User: The target is the DUF222 domain-containing protein from Microbacterium: MNTTTPGNPDSIVARDHLEDVVDRLADVVDGLLKGHEEVSCMLEFDQAEALAEVLYAGHHADAAARLMHRWVLTEPDWNDDPEQAATARSWLAISVAPSELDDLDG

The starting antibody Fv, numbered sequentially along each chain, is: VH: EVQLVQSGAEVKKPGSSVKVSCKASGYTFTKYHMNWVRQAPGQGLEWMGEINPRSGEAFYAQKFQGRVTITADKSTSTAYMELSSLRSEDTAVYYCARNLVPGPLGAGFAYWGQGTTVTVSS VL: DIQMTQSPSSLSASVGDRVTITCRISENKYGNLAWYQQKPGKAPKLLIYAATSLEDGVPSRFSGSGSGTDFTLTISSLQPEDFATYYCQHLERGTSTFGQGTKLEIK

Modelled complex:
Amino acid sequence: MNTTTPGNPDSIVARDHLEDVVDRLADVVDGLLKGHEEVSCMLEFDQAEALAEVLYAGHHADAAARLMHRWVLTEPDWNDDPEQAATARSWLAISVAPSELDDLDG
Amino acid sequence: EVQLVQSGAEVKKPGSSVKVSCKASGYTFTKYHMNWVRQAPGQGLEWMGEINPRSGEAFYAQKFQGRVTITADKSTSTAYMELSSLRSEDTAVYYCARNLVPGPLGAGFAYWGQGTTVTVSS
Amino acid sequence: DIQMTQSPSSLSASVGDRVTITCRISENKYGNLAWYQQKPGKAPKLLIYAATSLEDGVPSRFSGSGSGTDFTLTISSLQPEDFATYYCQHLERGTSTFGQGTKLEIK
């Protein structure tokens, strides 16, 4: 599988560049969330989830979980749709200390 | 309603290959990873691999690396698992199973196909 | 490689008993844990996702607890329909591992 196998020089270079830009995206997202509560309020679920997927794919699972946690805190109706709620809970649970999820069911 | 309908039972000789299909309906096929899980008679569940149907990227359990190929056809909403170089210990029920949540995040498999029995015997 | 140990391998209990099944994983890096029930001849049924969240349609007598590397499935008051085999599952990006299963028999 030359086009998808680790070890192909062109594949390695492309992967390294993608990892670098996602590292920078994670820093930007964390910075915005820290200082700009209104950014998370402007996101729809699908938008927040798509950003979380990119961060997760780029090896920033903790940043993805922080984004989804912040989104949940700013969206009073996050728990209305069962699939949306299950997705949010699942993102928050990927930390090694998922006990905080119990507080979100209220 | 979400449905996963698998191809029928197969009887195979050692050394051959089997390809099992899983036709999905009732949801957007490309939003959720599809998984393959097998269970030998009297044994536990064994994850074989998964695929992101949107990108075609597949992931395999180390035990099956090199023998299993998982693919997806977006136009027919069908996932496939092909296992090669079959041996008698590959006799099992093979399930497709969809992730509960969209994207690459694993949260559990909420929907399962009915299972496909593959019997490998001389 | 994730190593999973599910305990006990089998268990006999009476209707009304409180039953606990444990799952220990060797390491956990941003993974999720799920629990399944499987009856003979049937596909597994998801009970618990995200370690502690009850799947829709699952009776409230089932609950999940734990974090990190140690997890527990509890049935608070065992019913006749609960005799089955139970599996834990650890999921992370691109990989998943099932526990070996716990067969629960009703006395």

All structures and binding effects here are computed predictions, not measurements.

What does light N32S do?

Advisor: Light Asn32 hydrogen-bonds to the backbone of target Ser90. The variant is expected to be a weaker binder. Serine keeps no steady contact, probably because it is too short to reach that backbone.

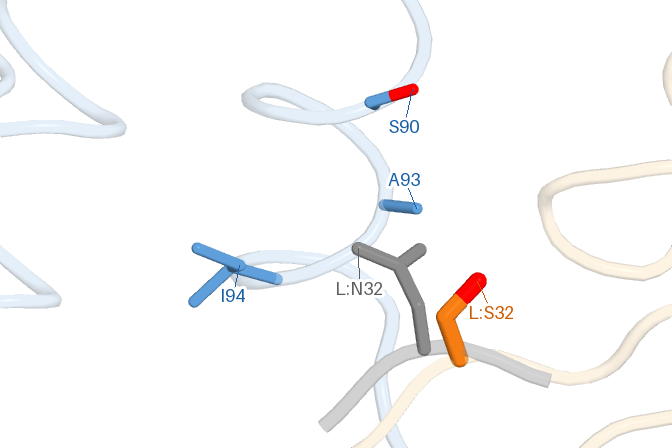
Light N32S near target Ser90, Ala93 and Ile94, with the old side chain gray, the new one orange and target residues blue. The close-ups each come from a single predicted structure, whose polar contacts are dashed; the text goes by what most predictions agree on, which may be fewer bonds.

User: What about heavy L105H/light A50P?

Advisor: Heavy Leu105 rests against target Tyr56, Ser90, Trp91 and Ile94, while light Ala50 grazes Arg89, Ser90, Ala93 and Leu101. The pair is predicted to be severely damaging, leaving no reliable binding arrangement. Histidine may suit that largely hydrophobic patch poorly, or proline may distort its loop.

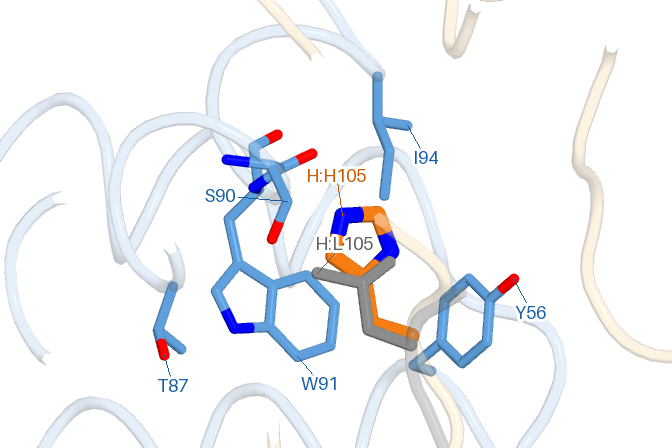
Heavy L105H with target Tyr56, Ser90, Trp91 and Ile94.

User: And heavy Y32D?

Advisor: Heavy Tyr32 lies against target Glu83 and hydrogen-bonds to it. A much weaker binder is expected, with no dependable pose. Aspartate removes the ring and brings a negative charge toward a glutamate, which likely repels it.

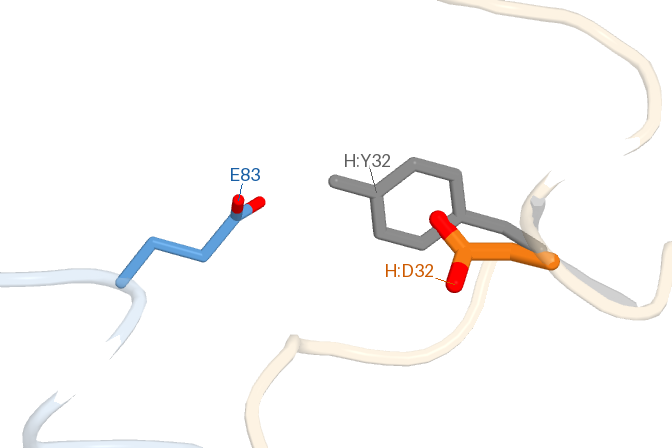
Heavy Y32D, overlaid on the parent pose, with target Glu83.

User: How does heavy P102K/light N28Y fare?

Advisor: Heavy Pro102 only brushes target Glu49, Glu53 and Thr87, and light Asn28 brushes Val96. The combination is predicted to be damaging. Heavy Lys102 skims target Glu49, Glu53 and Glu83 without forming a salt bridge, light Tyr28 skims Ile94 and Ser95, and light Asn32 gains packing against Ser90. These contacts do not explain the decline.

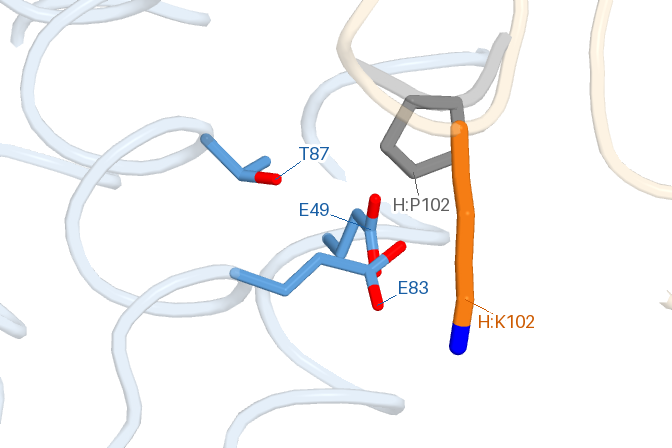
Heavy P102K with target Glu49, Glu83 and Thr87.

User: What happens with light G31P?

Advisor: Light Gly31 makes glancing contact with target Ala93 and Ile94. The substitution is predicted to be highly damaging, and the complex cannot be modeled with confidence. The loop may need glycine's flexibility or small size here.

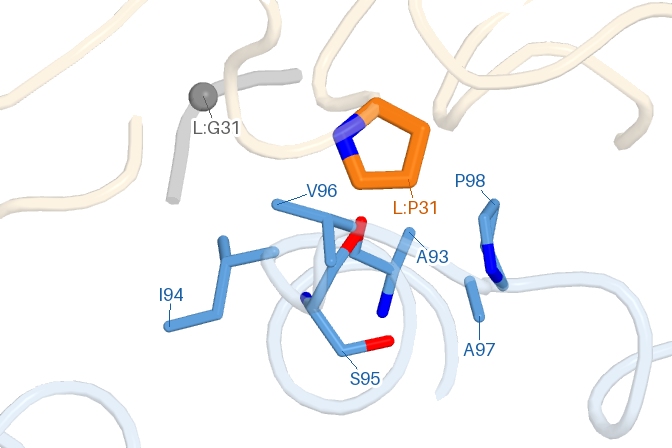
Light G31P, overlaid on the parent pose, beside target Ala93 through Pro98.

User: And heavy P104N/A107Q?

Advisor: Heavy Pro104 sits against target Glu53 and Tyr56, and heavy Ala107 just reaches Ser90. This variant is expected to be a far weaker binder, with no convincing placement. Lost nonpolar contact at 104 or crowding at 107 could be responsible.

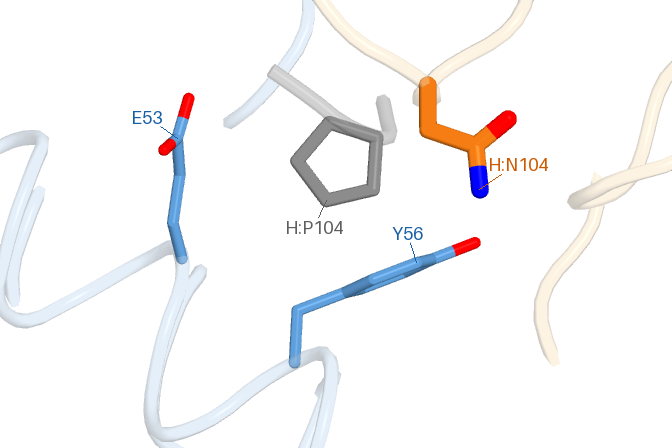
Heavy P104N with target Glu53 and Tyr56.

User: What about light N32P/Y49L?

Advisor: Light Asn32 bonds to the target's Ser90 backbone. Light Tyr49, a framework residue, leans on target Ala86 and Arg89 and hydrogen-bonds to the latter. Replacing both is predicted to be very damaging. No trustworthy pose emerges, plausibly because neither new side chain can make those hydrogen bonds.

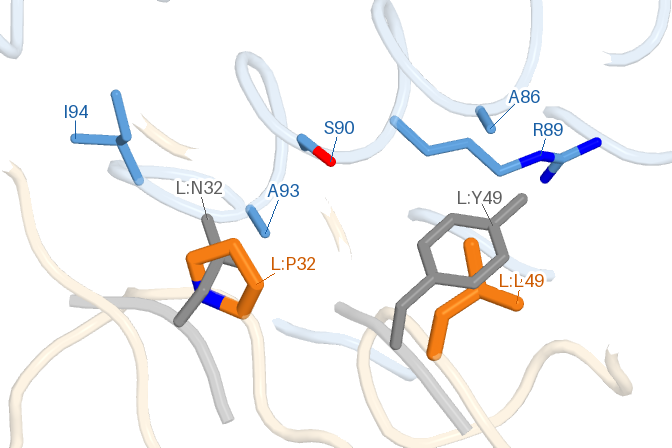
Light N32P/Y49L with target Ala86, Arg89 and Ser90.

User: What does heavy R54K do?

Advisor: Heavy Arg54 forms a salt bridge with target Glu53. The swap is predicted to be tolerated, with little change, so the parent sequence stays. Lysine holds no steady contact, heavy Pro104 loses its packing on target Tyr56, and light Asn32 gains some on Ser90. The salt bridge appears dispensable.

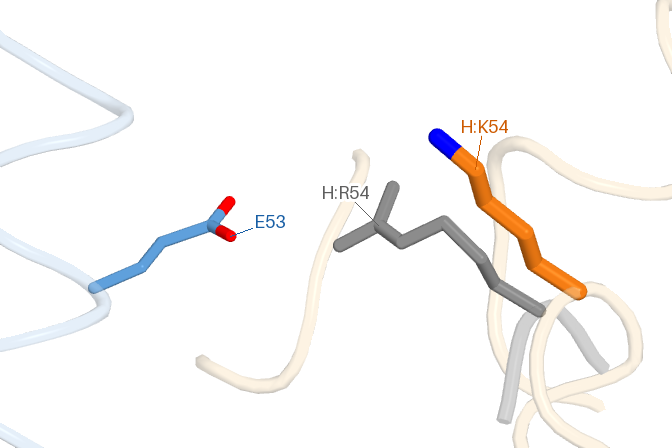
Heavy R54K with target Glu53.

User: And light A50T?

Advisor: Light Ala50 grazes target Arg89, Ser90, Ala93 and Leu101. With threonine, a weaker binder is expected. It presses on target Arg89 and heavy Pro104 gains contact with Trp91, but light Asn32 loses its bond to the Ser90 backbone. As with N32S, losing that bond may be the cost.

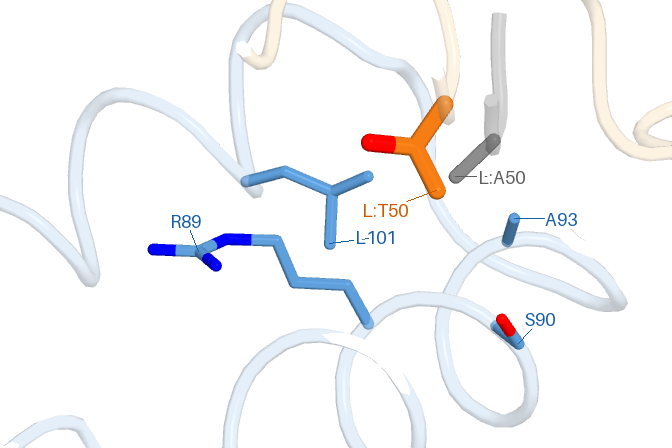
Light A50T with target Arg89, Ser90, Ala93 and Leu101.

User: How about heavy G103K?

Advisor: Heavy Gly103 is in faint contact with target Glu53. Lysine is predicted to be tolerated but brings no clear gain, and is not kept. It packs against target Glu49 and forms salt bridges with Glu49 and Glu53. Light Tyr30 adds a backbone hydrogen bond to target Tyr56 and light Asn32 packs against Ser90, while heavy Pro104 loses Tyr56. Exposed salt bridges may barely repay the cost of displacing water.

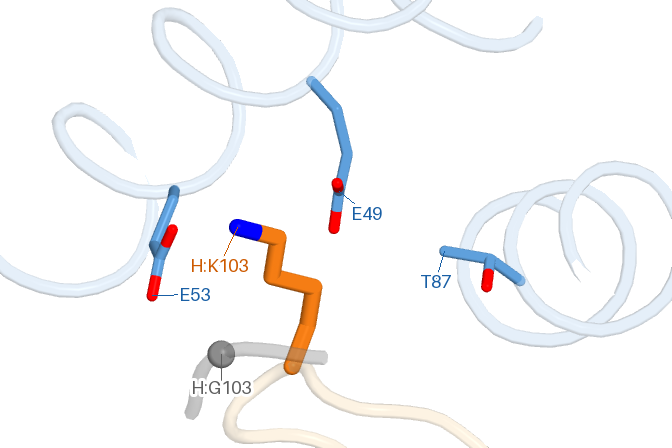
Heavy G103K with target Glu49, Glu53 and Thr87.

User: What comes of heavy R98S/P102T?

Advisor: Heavy Arg98 has no stable target contact, and heavy Pro102 brushes target Glu49, Glu53 and Thr87. The variant is expected to be a much weaker binder and lacks a credible pose. Either substitution might alter the shape of CDR-H3.

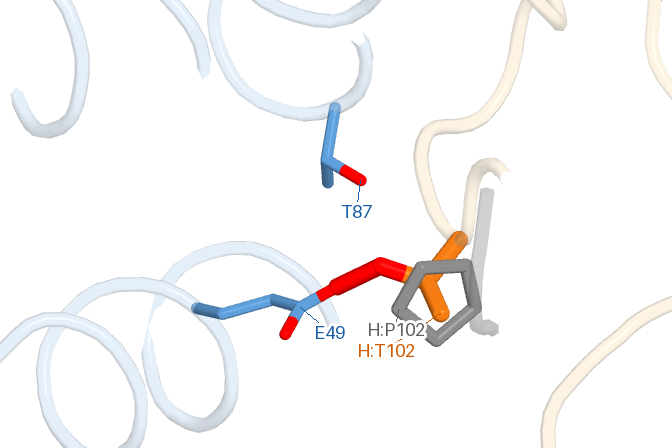
Heavy P102T with target Glu49 and Thr87.

User: And heavy V101N?

Advisor: Heavy Val101 nestles against target Ala86 and Thr87. Asparagine is predicted to be strongly damaging, with no reliable complex. A polar amide is probably a poor partner for the methyl groups on this helix.

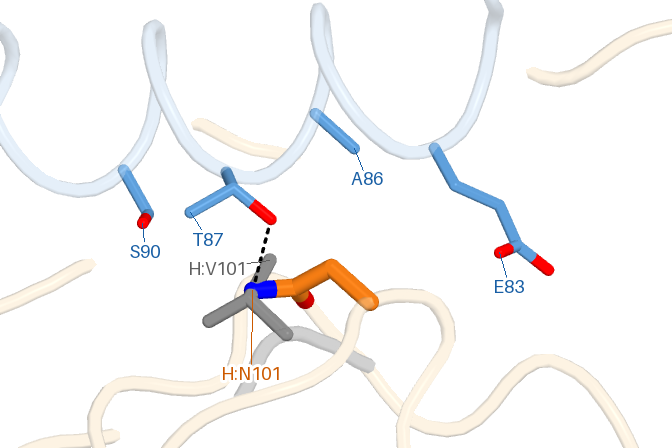
Heavy V101N with target Glu83, Ala86, Thr87 and Ser90.

User: What about heavy R98F?

Advisor: Heavy Arg98, at the base of CDR-H3, has no lasting hold on the target. A far weaker binder is expected, and the pose becomes uncertain. Direct contacts do not explain this, but arginine may support the loop or offer a useful charge near an acidic target.

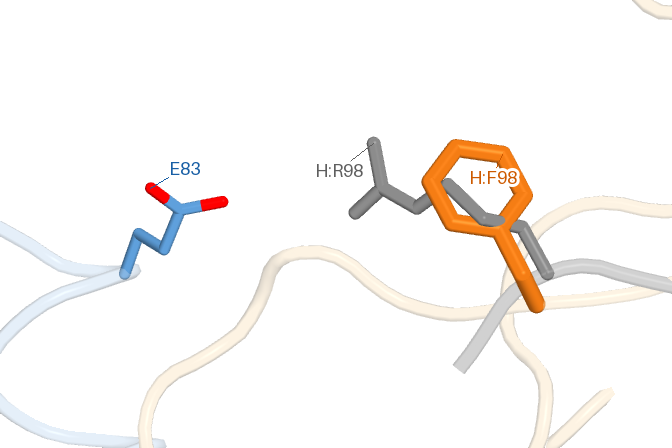
Heavy R98F, overlaid on the parent pose, with target Glu83.

User: How does heavy P104I fare?

Advisor: Heavy Pro104 lies against target Glu53 and Tyr56. The substitution is predicted to be advantageous and joins the parent sequence. Isoleucine contacts target Tyr56 and Ala57 and makes a backbone hydrogen bond to Glu53, though heavy Val101 loses Ala86. It likely helps by staying nonpolar while supplying the backbone NH that proline lacks.

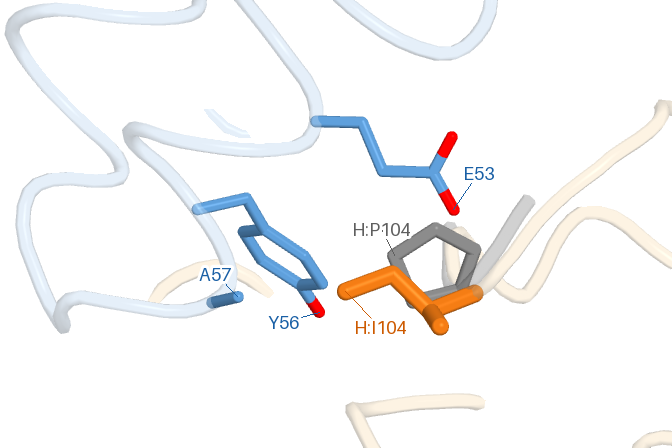
Heavy P104I with target Glu53, Tyr56 and Ala57.

User: And heavy Y32E/light G31F?

Advisor: Heavy Tyr32 packs and hydrogen-bonds with target Glu83, while light Gly31 skims Ala93 and Ile94. Together the substitutions are predicted to be severely damaging, and no pose is dependable. Charge repulsion from glutamate and crowding by phenylalanine are both plausible.

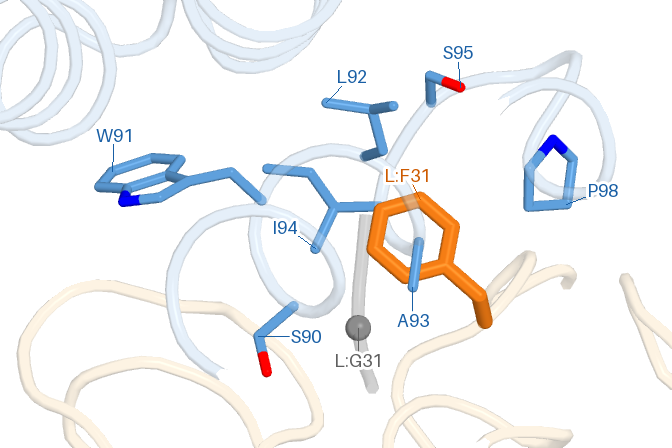
Light G31F, overlaid on the parent pose, beside target Ser90 through Ser95 and Pro98.

User: What does heavy V101I/light Y30H do?

Advisor: Heavy Val101 now rests only on target Thr87, and light Tyr30 on Ala61, Asp62 and Ile94. This variant is expected to be a stronger binder and becomes the parent sequence. Heavy Ile101 reaches both target Ala86 and Thr87, and heavy Pro102 gains Glu83. Light His30 contacts target Ala61, Ile94 and Val96 and hydrogen-bonds to the Ile94 backbone. Fuller packing, the new bond or both may account for the gain.

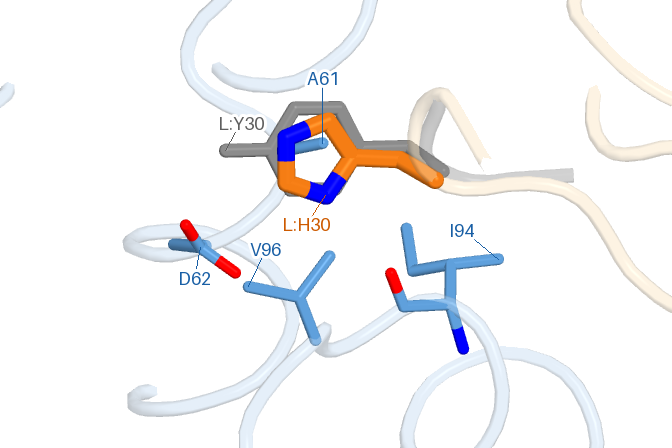
Light Y30H with target Ala61, Asp62, Ile94 and Val96.

User: What about heavy I104Y/light D56L?

Advisor: Heavy Ile104 now lies against target Glu53 and Tyr56, keeping its backbone bond to Glu53, and light Asp56 grazes Pro82. The pair is predicted to be damaging. Heavy Tyr104 keeps the bond but packs only on target Tyr56, and light Leu56 has no steady contact. Light His30 loses target Val96, and light Arg93 loses a bond to the Ala57 backbone. The bulky ring may shift the fit, though the leucine could contribute.

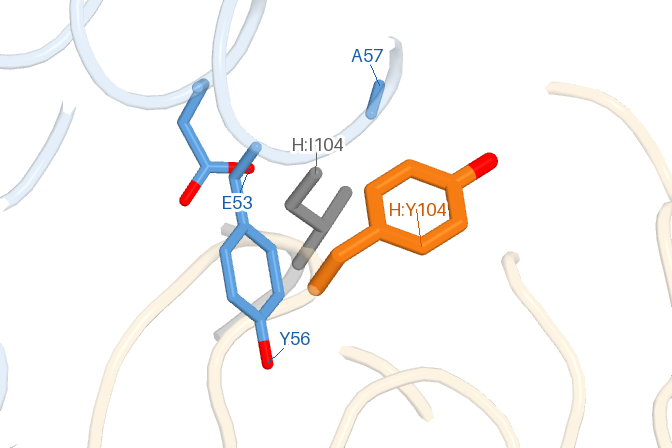
Heavy I104Y with target Glu53, Tyr56 and Ala57.

User: And heavy L105Q/light G31D?

Advisor: Heavy Leu105 contacts target Tyr56, Ser90, Trp91 and Ile94, and light Gly31 brushes Ala93 and Ile94. The result is expected to be a much weaker binder, without a convincing pose. Both substitutions put polar groups against largely nonpolar surface, so either could be the cause.

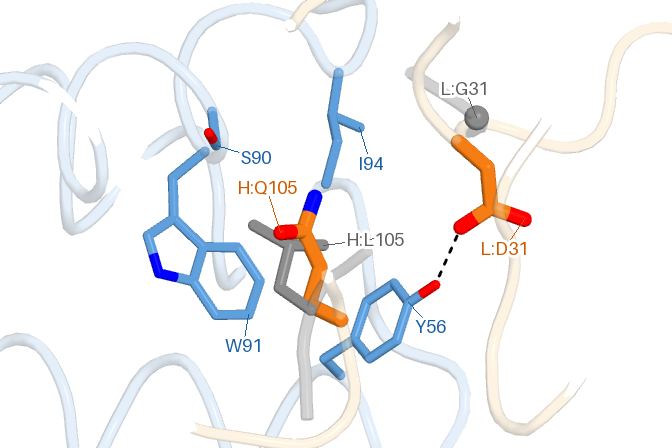
Heavy L105Q/light G31D with target Tyr56, Ser90, Trp91 and Ile94.

User: Which design is best overall, and what does this target want?

Advisor: The best carries heavy V101I/P104I and light Y30H. It is expected to be a far stronger binder than the start, with moderate confidence in the modeled interface. Its sequence is: VH: EVQLVQSGAEVKKPGSSVKVSCKASGYTFTKYHMNWVRQAPGQGLEWMGEINPRSGEAFYAQKFQGRVTITADKSTSTAYMELSSLRSEDTAVYYCARNLIPGILGAGFAYWGQGTTVTVSS VL: DIQMTQSPSSLSASVGDRVTITCRISENKHGNLAWYQQKPGKAPKLLIYAATSLEDGVPSRFSGSGSGTDFTLTISSLQPEDFATYYCQHLERGTSTFGQGTKLEIK

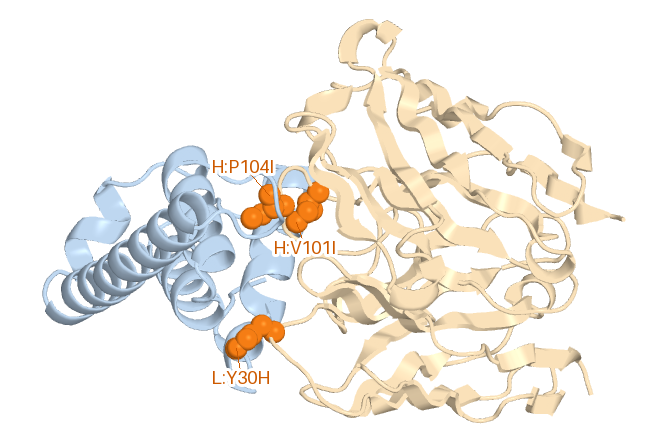
The final complex, with the target pale blue, the binder pale orange and side chains that differ from the start as orange spheres.

The predictions favor aliphatic side chains in CDR-H3: heavy Ile101 on target Ala86 and Thr87, heavy Ile104 on Glu53 and Tyr56, and heavy Leu105 on Tyr56, Trp91 and Ile94. Around them, they favor hydrogen-bonding partners: heavy Tyr32 for target Glu83, light Tyr49 for Arg89, and light Asn32, His30 and Arg93 for the backbones of Ser90, Ile94 and Ala57, respectively. Support for Leu105, Tyr49 and His30 comes from paired substitutions, and Arg93 is untested.

They also favor keeping light Gly31, light Ala50 and heavy Arg98, despite their limited direct contact. Extra salt bridges to target Glu49 and Glu53 bring no clear predicted benefit. The substitutions to avoid are acids facing target Glu83, polar replacements at the aliphatic positions, and proline or added bulk at light 31 and 50.